The target was the CRISPR-associated endoribonuclease Cas2 from Sulfobacillus thermosulfidooxidans.

Target sequence: MHILVAYDVKTETVEGRRRLRKVAQQCLNYGQRVQYSVFECQVNEMTLYKLQTALEAIVEPDEDSIRIYHVNPSKTWVKGIDRYVDFDEPLIF

Starting antibody Fv, numbered sequentially along each chain: VH: QVQLQQSGAELVKPGASVKLSCKASGYTFIDYGIHWVKQRPGQGLEWIGEIYPLIDDTNYNQIFEGKATLTVDKSSTTAYLQLSSLTSEDSAVYYCARSIMLDAPMAYWGQGTSVTVSS VL: DIVMTQSPSSLTVTAGEKVTMTCKSSQSLYDDFYGKNSLTWYQQIPGQPPKLLIYWASTRHSGVPDRFTGSGSGTDFTLTISSVQAEDLAVYYCQNSLPESSTFGVGTKLELK

Modelled complex:
């Protein structure tokens, strides 16, 4: 299944910048960046659970926001620079 | 294919500054940190620091604070290491390297840039 | 700072021998977030950049022959080469790869008789 992960992490502190890197790294394990704060990931139910669990361990509920949307990438309209890459390649954990 | 292409060898005088470049290609530049590593002739590896291009966040080895400055140019996908107030102790090969999925493991390395400080 | 101590400083071996080298850290390298030890091994052939061999103490990087095995946890780590080949002659470095704290050991040089 294809998901979109949109995140907003507070970066005014060292701890916040660390959380941002960790969020980005978790999303890269399953997908690719498509916008500055947006990842498109390919997951199944097990890897979605792993991703959600990892993101819960990272975020500060009072400072950060993460949203996950289920999407169909074949119906996605793109204008301008497109960073999409084929998800058939294995990812390393 | 991930590539890190470093600038050419530098011969510089004591007290001068030098700016080394590391041109990255084959991946999304803002996704990964760029590390810099020093190696003096016949010596081991010294971690200088890292820059995360997404937000220009830098981490330095304390030894190199005041000596090294890390910057990036996102539009040219190039990382820079500036070394100031050069002495003979700064004569070394300087590597840039890209992290893997973790902050510190360096999977992809440039070819190195030799800096020679001659009085 | 975390001090990384490698031993021995050098090894002289015959091709086909099994070799073991060690790396000790002054503090635990266990990363609670990943559930892994943040210990990395590099190989450096003279005149070349370092190459990533092993990360998370025991995970071989893509393309690394299976004769290279990393093991250990906490503060004590080992790199083993099950049957040394001529192309394995290099200096081997361990690295503390915890976030924000990165230090290298001084290296173990592997030489052929």
């Amino acid at each position: 299944m294809h998901i979109l992960v949109a995140y907003d992490v507070k970066t005014e502190t060292v701890e916040g910048r660390r959380r941002l890197r960790k969020v980005a790294q978790q999303c890269l394990n399953y997908g690719q960046r498509v916008q500055y704060s947006v990842f498109e990931c390919q997951v199944n139910e097990m890897t979605l659970y792993k991703l959600q669990t990892a993101l819960e361990a990272i975020v500060e509920p009072d400072e950060d926001s993460i949203r996950i949307y289920h999407v169909n990438p074949s119906k996605t309209w793109v204008k301008g620079i497109d960073r999409y890459v084929d998800f058939d390649e294995p990812l390393i954990f | 294919q991930v590539q890190l292409q470093q600038s050419g060898a530098e011969l510089v005088k004591p007290g001068a500054s030098v700016k080394l470049s590391c041109k990255a290609s084959g991946y999304t530049f803002i996704d990964y940190g760029i590390h810099w590593v020093k190696q003096r002739p016949g010596q081991g590896l010294e971690w200088i620091g890292e820059i995360y291009p997404l937000i220009d966040d830098t981490n330095y080895n304390q030894i190199f604070e005041g000596k090294a400055t890390l910057t990036v140019d996102k539009s040219s996908t190039t990382a820079y290491l500036q070394l100031s107030s050069l002495t003979s102790e700064d004569s070394a090969v300087y590597y840039c390297a890209r992290s893997i999925m973790l902050d510190a493991p360096m999977a992809y390395w440039g070819q190195g840039t030799s800096v020679t400080v001659s009085s | 700072d975390i001090v990384m101590t490698q031993s021995p400083s050098s090894l002289t071996v015959t091709a086909g021998e099994k070799v073991t080298m060690t790396c000790k850290s002054s503090q635990s390298l266990y990363d609670d977030f990943y559930g892994k030890n943040s210990l990395t091994w590099y190989q450096q052939i003279p005149g070349q950049p370092p190459k990533l061999l092993i990360y998370w103490a025991s995970t071989r990087h893509s393309g690394v022959p299976d004769r290279f095995t990393g093991s250990g946890s906490g503060t004590d780590f080992t790199l083993t080469i099950s049957s040394v080949q001529a192309e394995d002659l290099a200096v081997y470095y361990c690295q503390n790869s915890l976030p924000e704290s990165s230090t290298f050991g001084v290296g173990t040089k592997l030489e052929l008789k």

All structures and binding outcomes here were computed predictions, and none was measured in an assay.

## Mutant 1

With heavy D31F/G33F/D57Y, the predicted grip on the target loosened sharply. Heavy D31 and D57 had formed salt bridges with target R33 and R17, while heavy G33 had just grazed target R21. The mutant could not be placed reliably, plausibly because it traded two charge pairs for bulky rings. The starting design remained the reference.

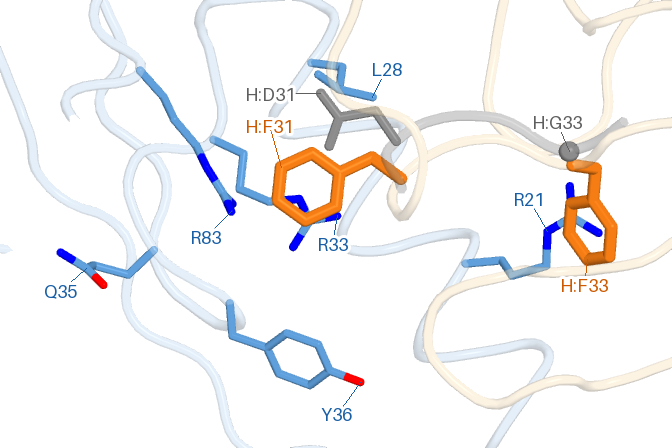
Heavy D31F/G33F on the earlier pose near target R21, L28 and R33, with old side chains gray, new ones orange and target residues blue. Each close-up shows one of several predicted models, with close polar atoms joined by dashes; the text follows the consensus of the predictions, so the two can differ.

## Mutant 2

Predicted binding after heavy L54W/D57E deteriorated greatly. Heavy L54, in CDR-H2, had nestled against target L20, R33 and Y36, with a backbone hydrogen bond to the last. No dependable pose emerged. Tryptophan may have been too large there, and glutamate, although still acidic, may have overreached target R17.

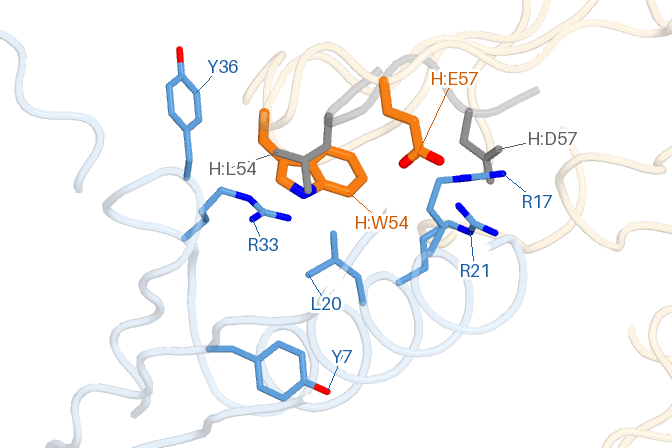
Heavy L54W/D57E with target R17, L20, R33 and Y36.

## Mutant 3

Heavy Y32R/M101V with light Y34E was predicted to weaken binding substantially. Heavy Y32 had rested on target L28 and heavy M101 on target Q25, while light Y34 had brushed target Q25 and Q26. Two rings became charges and a flexible side chain became short and branched, but without a credible pose I could not apportion the loss.

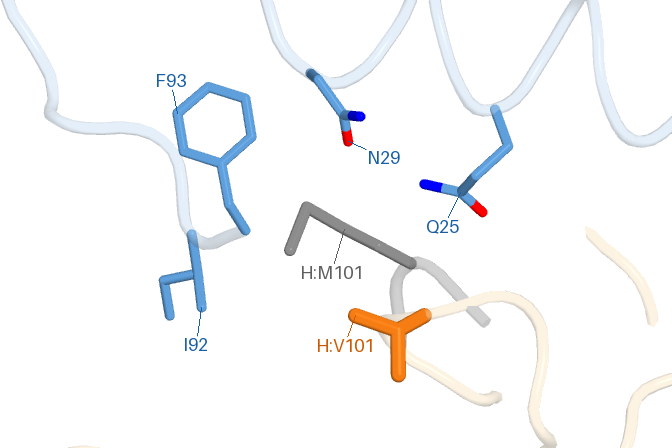
Heavy M101V on the earlier pose, near target Q25 and N29.

## Mutant 4

The modelled grip of heavy S99N/P105G with light S102T tightened. None of these CDR3 positions touched the target consistently before or after, and heavy Y32 lost its packing on target L28, so the contacts did not explain the gain. Replacing proline with glycine might have let CDR-H3 settle differently. All three substitutions went into the new reference.

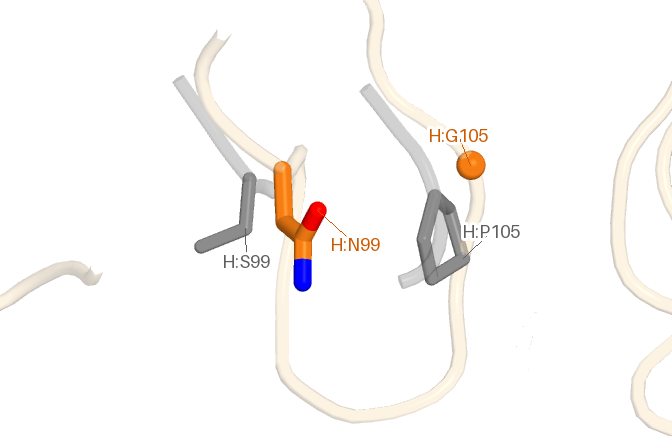
Heavy S99N/P105G, with no target residue close enough to draw.

## Mutant 5

After heavy G33H with light Y34R, computed binding deteriorated. The histidine packed against and hydrogen-bonded to target R21, which also gained a salt bridge from heavy D57, while the new light arginine only skimmed target Q25. However, heavy M101 came off target Q25 and light F33 off target Q26. Gains at one arginine perhaps failed to cover losses further along the helix.

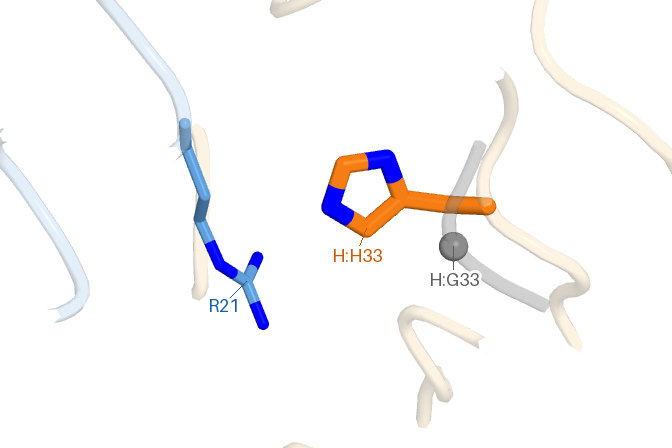
Heavy G33H beside target R21.

## Mutant 6

The expected effect of heavy D31E/D103H with light Y34W was to weaken binding severely. Heavy D103 had made no persistent contact and light Y34 only glancing ones, whereas heavy D31 had packed on target L28 and paired with target R33. The pose became uncertain. Lengthening that acid or removing another near a basic surface could each have contributed.

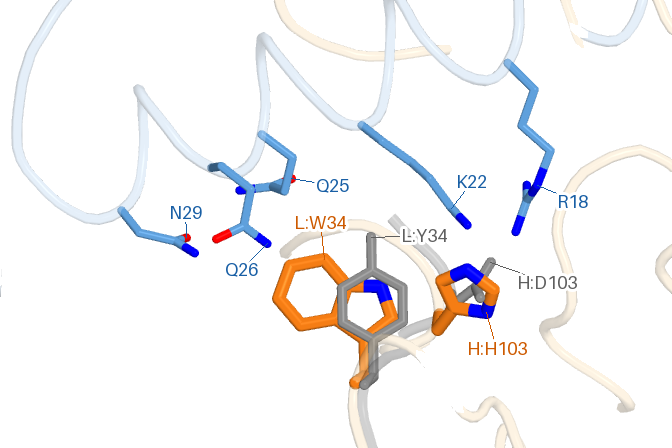
Light Y34W and heavy D103H on the earlier pose, near target R18, K22, Q25 and Q26.

## Mutant 7

With heavy Y52A/L54F, the predicted grip loosened dramatically. Heavy Y52 had lain against target R21, a favorable pairing of ring and arginine that alanine cannot offer. Phenylalanine meanwhile added bulk where leucine had met target L20, R33 and Y36. Either could have mattered, and no trustworthy pose remained to inspect.

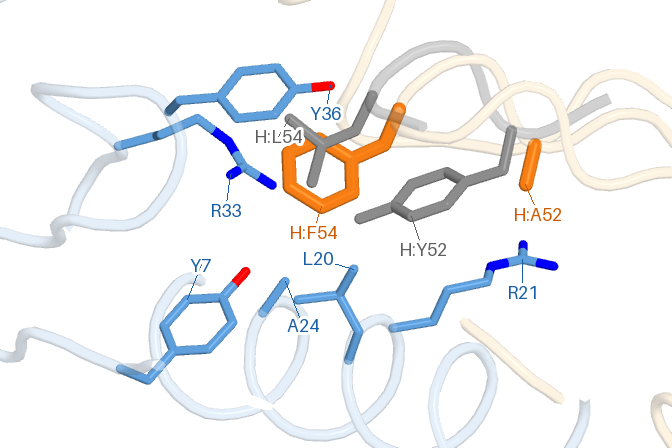
Heavy Y52A/L54F among target L20, R21, R33 and Y36.

## Mutant 8

Modelled binding after heavy D31F/Y52W/L102N deteriorated steeply, leaving no convincing pose. In the reference, heavy L102 of CDR-H3 lay across target R21, K22 and Q25, its backbone hydrogen-bonded to the glutamine. Asparagine probably suited the aliphatic stems of these residues less well, but the mutant also gave up the acid facing target R33 and enlarged the ring on target R21.

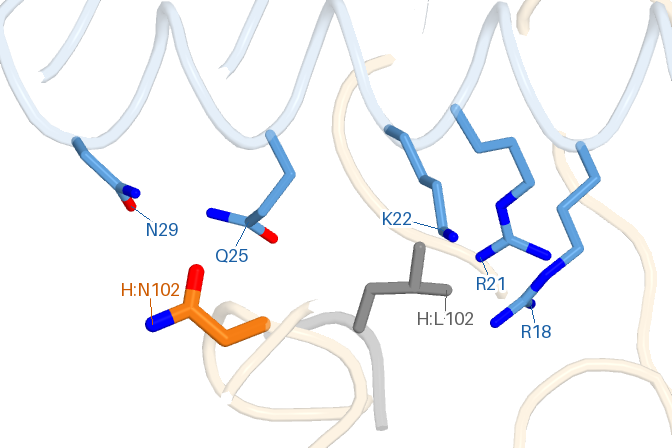
Heavy L102N on the earlier pose, near target R21, K22 and Q25.

## Mutant 9

Heavy Y52N/D57K was predicted to weaken binding heavily. It removed the ring from target R21 and put a positive charge where aspartate had paired with target R17. Repulsion and lost packing seemed likely causes, although the mutant's position was too uncertain to show either.

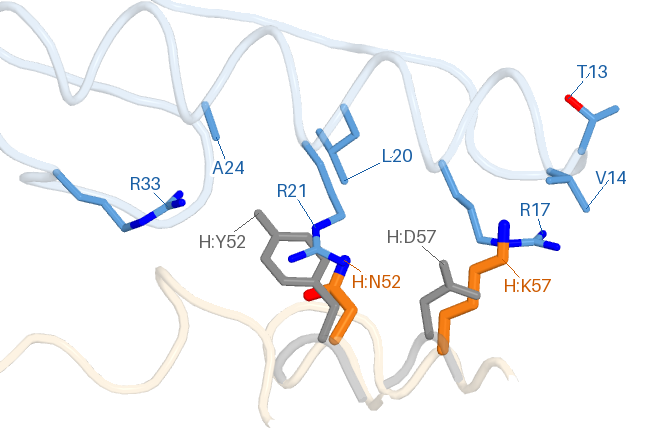
Heavy Y52N/D57K on the earlier pose, near target R17 and R21.

## Mutant 10

The computed grip of heavy G33S/I55L loosened. Serine added a hydrogen bond to target R21, and leucine kept isoleucine's packing on target R17 and L20, while heavy M101 slipped off target Q25. The contacts gave little explanation. As with histidine, a new hydrogen bond from heavy position 33 had not been enough.

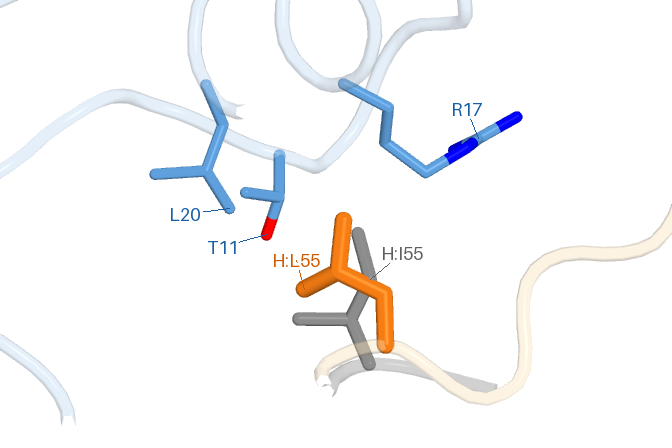
Heavy I55L with target T11, R17 and L20.

## Mutant 11

Predicted binding after heavy Y52F/M101L with light E100D deteriorated. Phenylalanine still covered target R21, leucine still met target Q25, and heavy Y32 regained target L28. The shorter acid in CDR-L3 kept its salt bridge to target R18 but no longer packed against it. That loss or the missing tyrosine hydroxyl may have mattered, but these conservative changes left few clues.

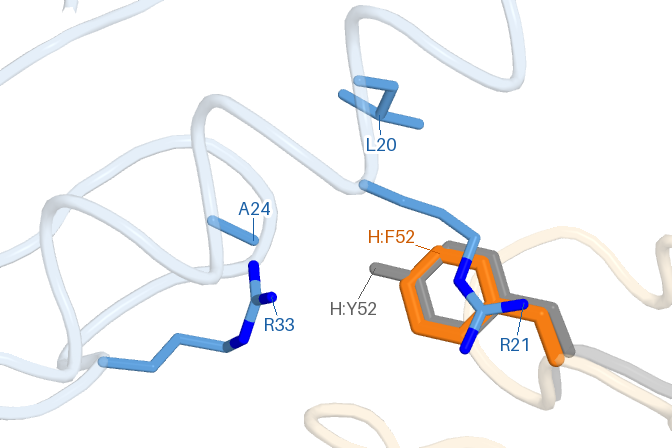
Heavy Y52F near target L20, R21, A24 and R33.

## Mutant 12

The predicted effect of heavy G33A with light F33Y was to strengthen binding. Alanine, like glycine, only grazed target R21. In CDR-L1, light F33 had packed on target Q26, A54, A57 and I58. Tyrosine kept target Q26 and I58, added packing on target K22, and hydrogen-bonded to both that lysine's backbone and the glutamine.

I inferred that the hydroxyl anchored the ring to the helix, though alanine may also have helped. The gain came despite heavy M101 easing off target Q25 and light E100 releasing target R18. This mutant became the reference.

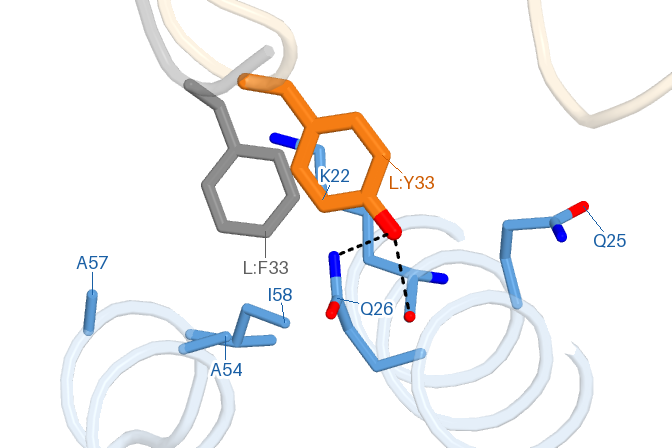
Light F33Y with target K22, Q26, A54, A57 and I58.

## Mutant 13

With heavy L102F and light Y33S, the modelled grip loosened. Phenylalanine kept leucine's contacts and also reached target R18. Serine packed on and hydrogen-bonded to target K22 but abandoned target Q26 and I58, suggesting that a hydroxyl needed the ring to go with it. Elsewhere, target R18 swapped heavy D103 and light P99 for light D31, heavy D57 paired with target R21, and heavy M101 returned to target Q25.

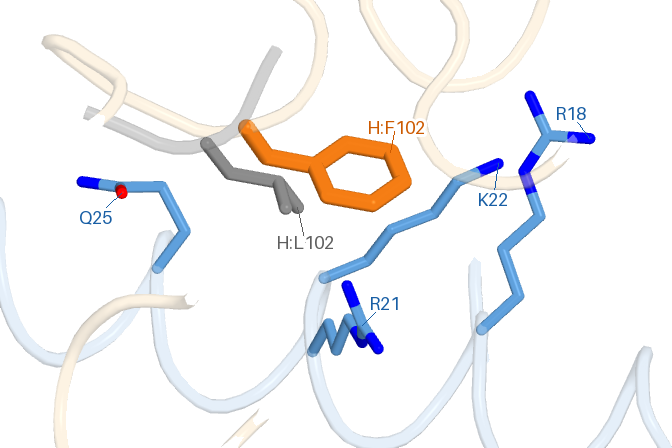
Heavy L102F with target R18, R21, K22 and Q25.

## Mutant 14

Computed binding after heavy E50Q/M101Q/L102E deteriorated greatly. Neutralizing heavy E50 broke its salt bridge to target R21, which paired with heavy E102 and light E100 instead. Heavy Q101 packed on target Q25, but heavy E102 lost leucine's contact with target K22. Light Y33 also lost its bond to the target K22 backbone and its packing on target Q26, and light P99 left target R18. Replacement salt bridges apparently could not make up for the original arrangement.

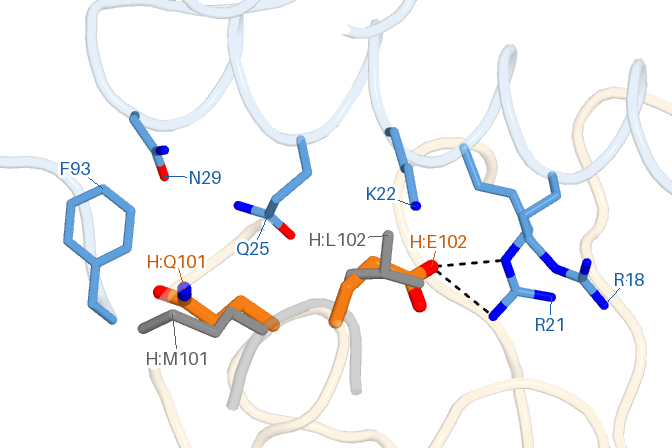
Heavy M101Q/L102E near target R21, K22 and Q25.

## Mutant 15

Heavy M101I with light Y33F was expected to weaken binding. Isoleucine packed on target Q25 more firmly than methionine had, and light E100 recovered its salt bridge to target R18. The restored phenylalanine, however, returned to its former contacts and lost both hydrogen bonds. With heavy A33 still present, this supported a role for the tyrosine hydroxyl, although the isoleucine clouded the comparison.

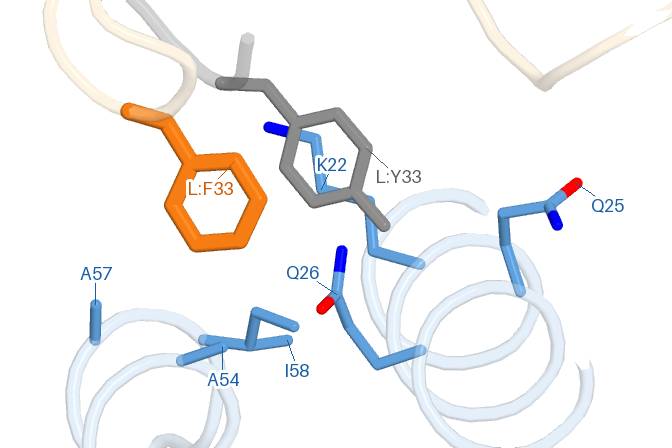
Light Y33F with target K22, Q26, A54, A57 and I58.

## Mutant 16

The predicted grip of heavy A33Y/E50Y loosened drastically. Heavy Y33 packed on target R21, but heavy Y50 made no lasting contact where glutamate had formed a salt bridge. The binder shifted, and light E100 paired with that arginine instead. Heavy D103 and light P99 lost target R18, and light Y33 lost its bond to the target K22 backbone. Crowding and the missing charge were both plausible causes.

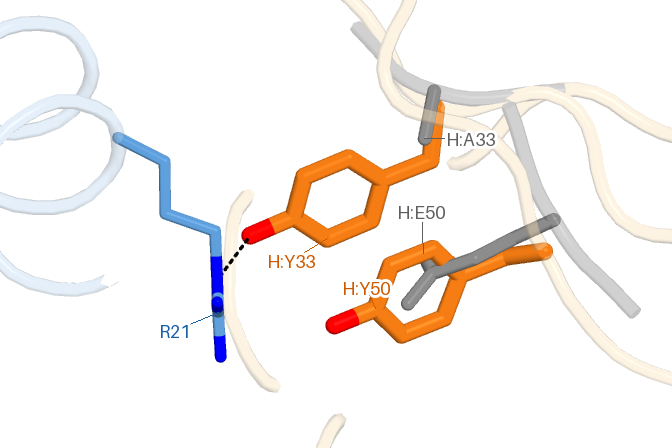
Heavy A33Y/E50Y beside target R21.

## What the target wanted

The best design was mutant 12, carrying heavy G33A/S99N/P105G and light F33Y/S102T. Its predicted binding was far better than that of the starting design, with moderate confidence in the modelled interface.

Final sequence: VH: QVQLQQSGAELVKPGASVKLSCKASGYTFIDYAIHWVKQRPGQGLEWIGEIYPLIDDTNYNQIFEGKATLTVDKSSTTAYLQLSSLTSEDSAVYYCARNIMLDAGMAYWGQGTSVTVSS VL: DIVMTQSPSSLTVTAGEKVTMTCKSSQSLYDDYYGKNSLTWYQQIPGQPPKLLIYWASTRHSGVPDRFTGSGSGTDFTLTISSVQAEDLAVYYCQNSLPESTTFGVGTKLELK

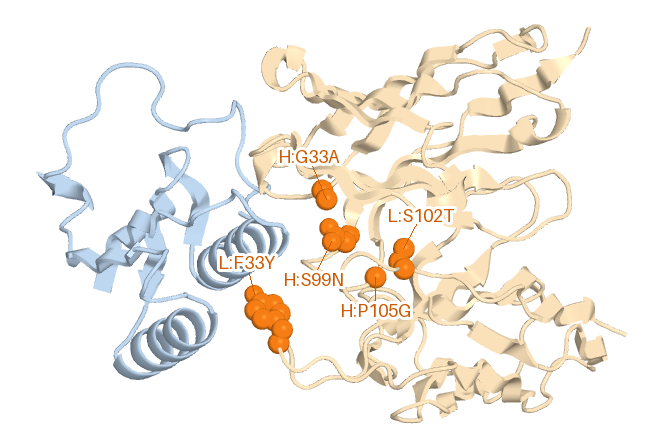
The final complex, with the target pale blue, the binder pale orange and side chains that differ from the start as orange spheres.

The predictions favored acids facing the target's arginines: heavy D31 for R33, heavy E50 for R21, heavy D57 for R17 and heavy D103 for R18. Packing surrounded these charge pairs. Heavy Y52 lay on target R21, heavy I30 and L54 on target R33 and Y36, heavy I55 on target R17 and L20, heavy L102 across target R21, K22 and Q25, and light P99 on target R18. Light position 33 did best with tyrosine, which offered a ring for target I58 and hydrogen bonding to target K22 and Q26.

The predictions disfavored mutants that removed or lengthened those acids, replaced heavy Y52, put aromatics at heavy position 54, or went beyond alanine at heavy position 33. Extra hydrogen bonds or salt bridges to target R21 did not rescue any mutant. Since every substitution came with others, these preferences remained inferences from combinations.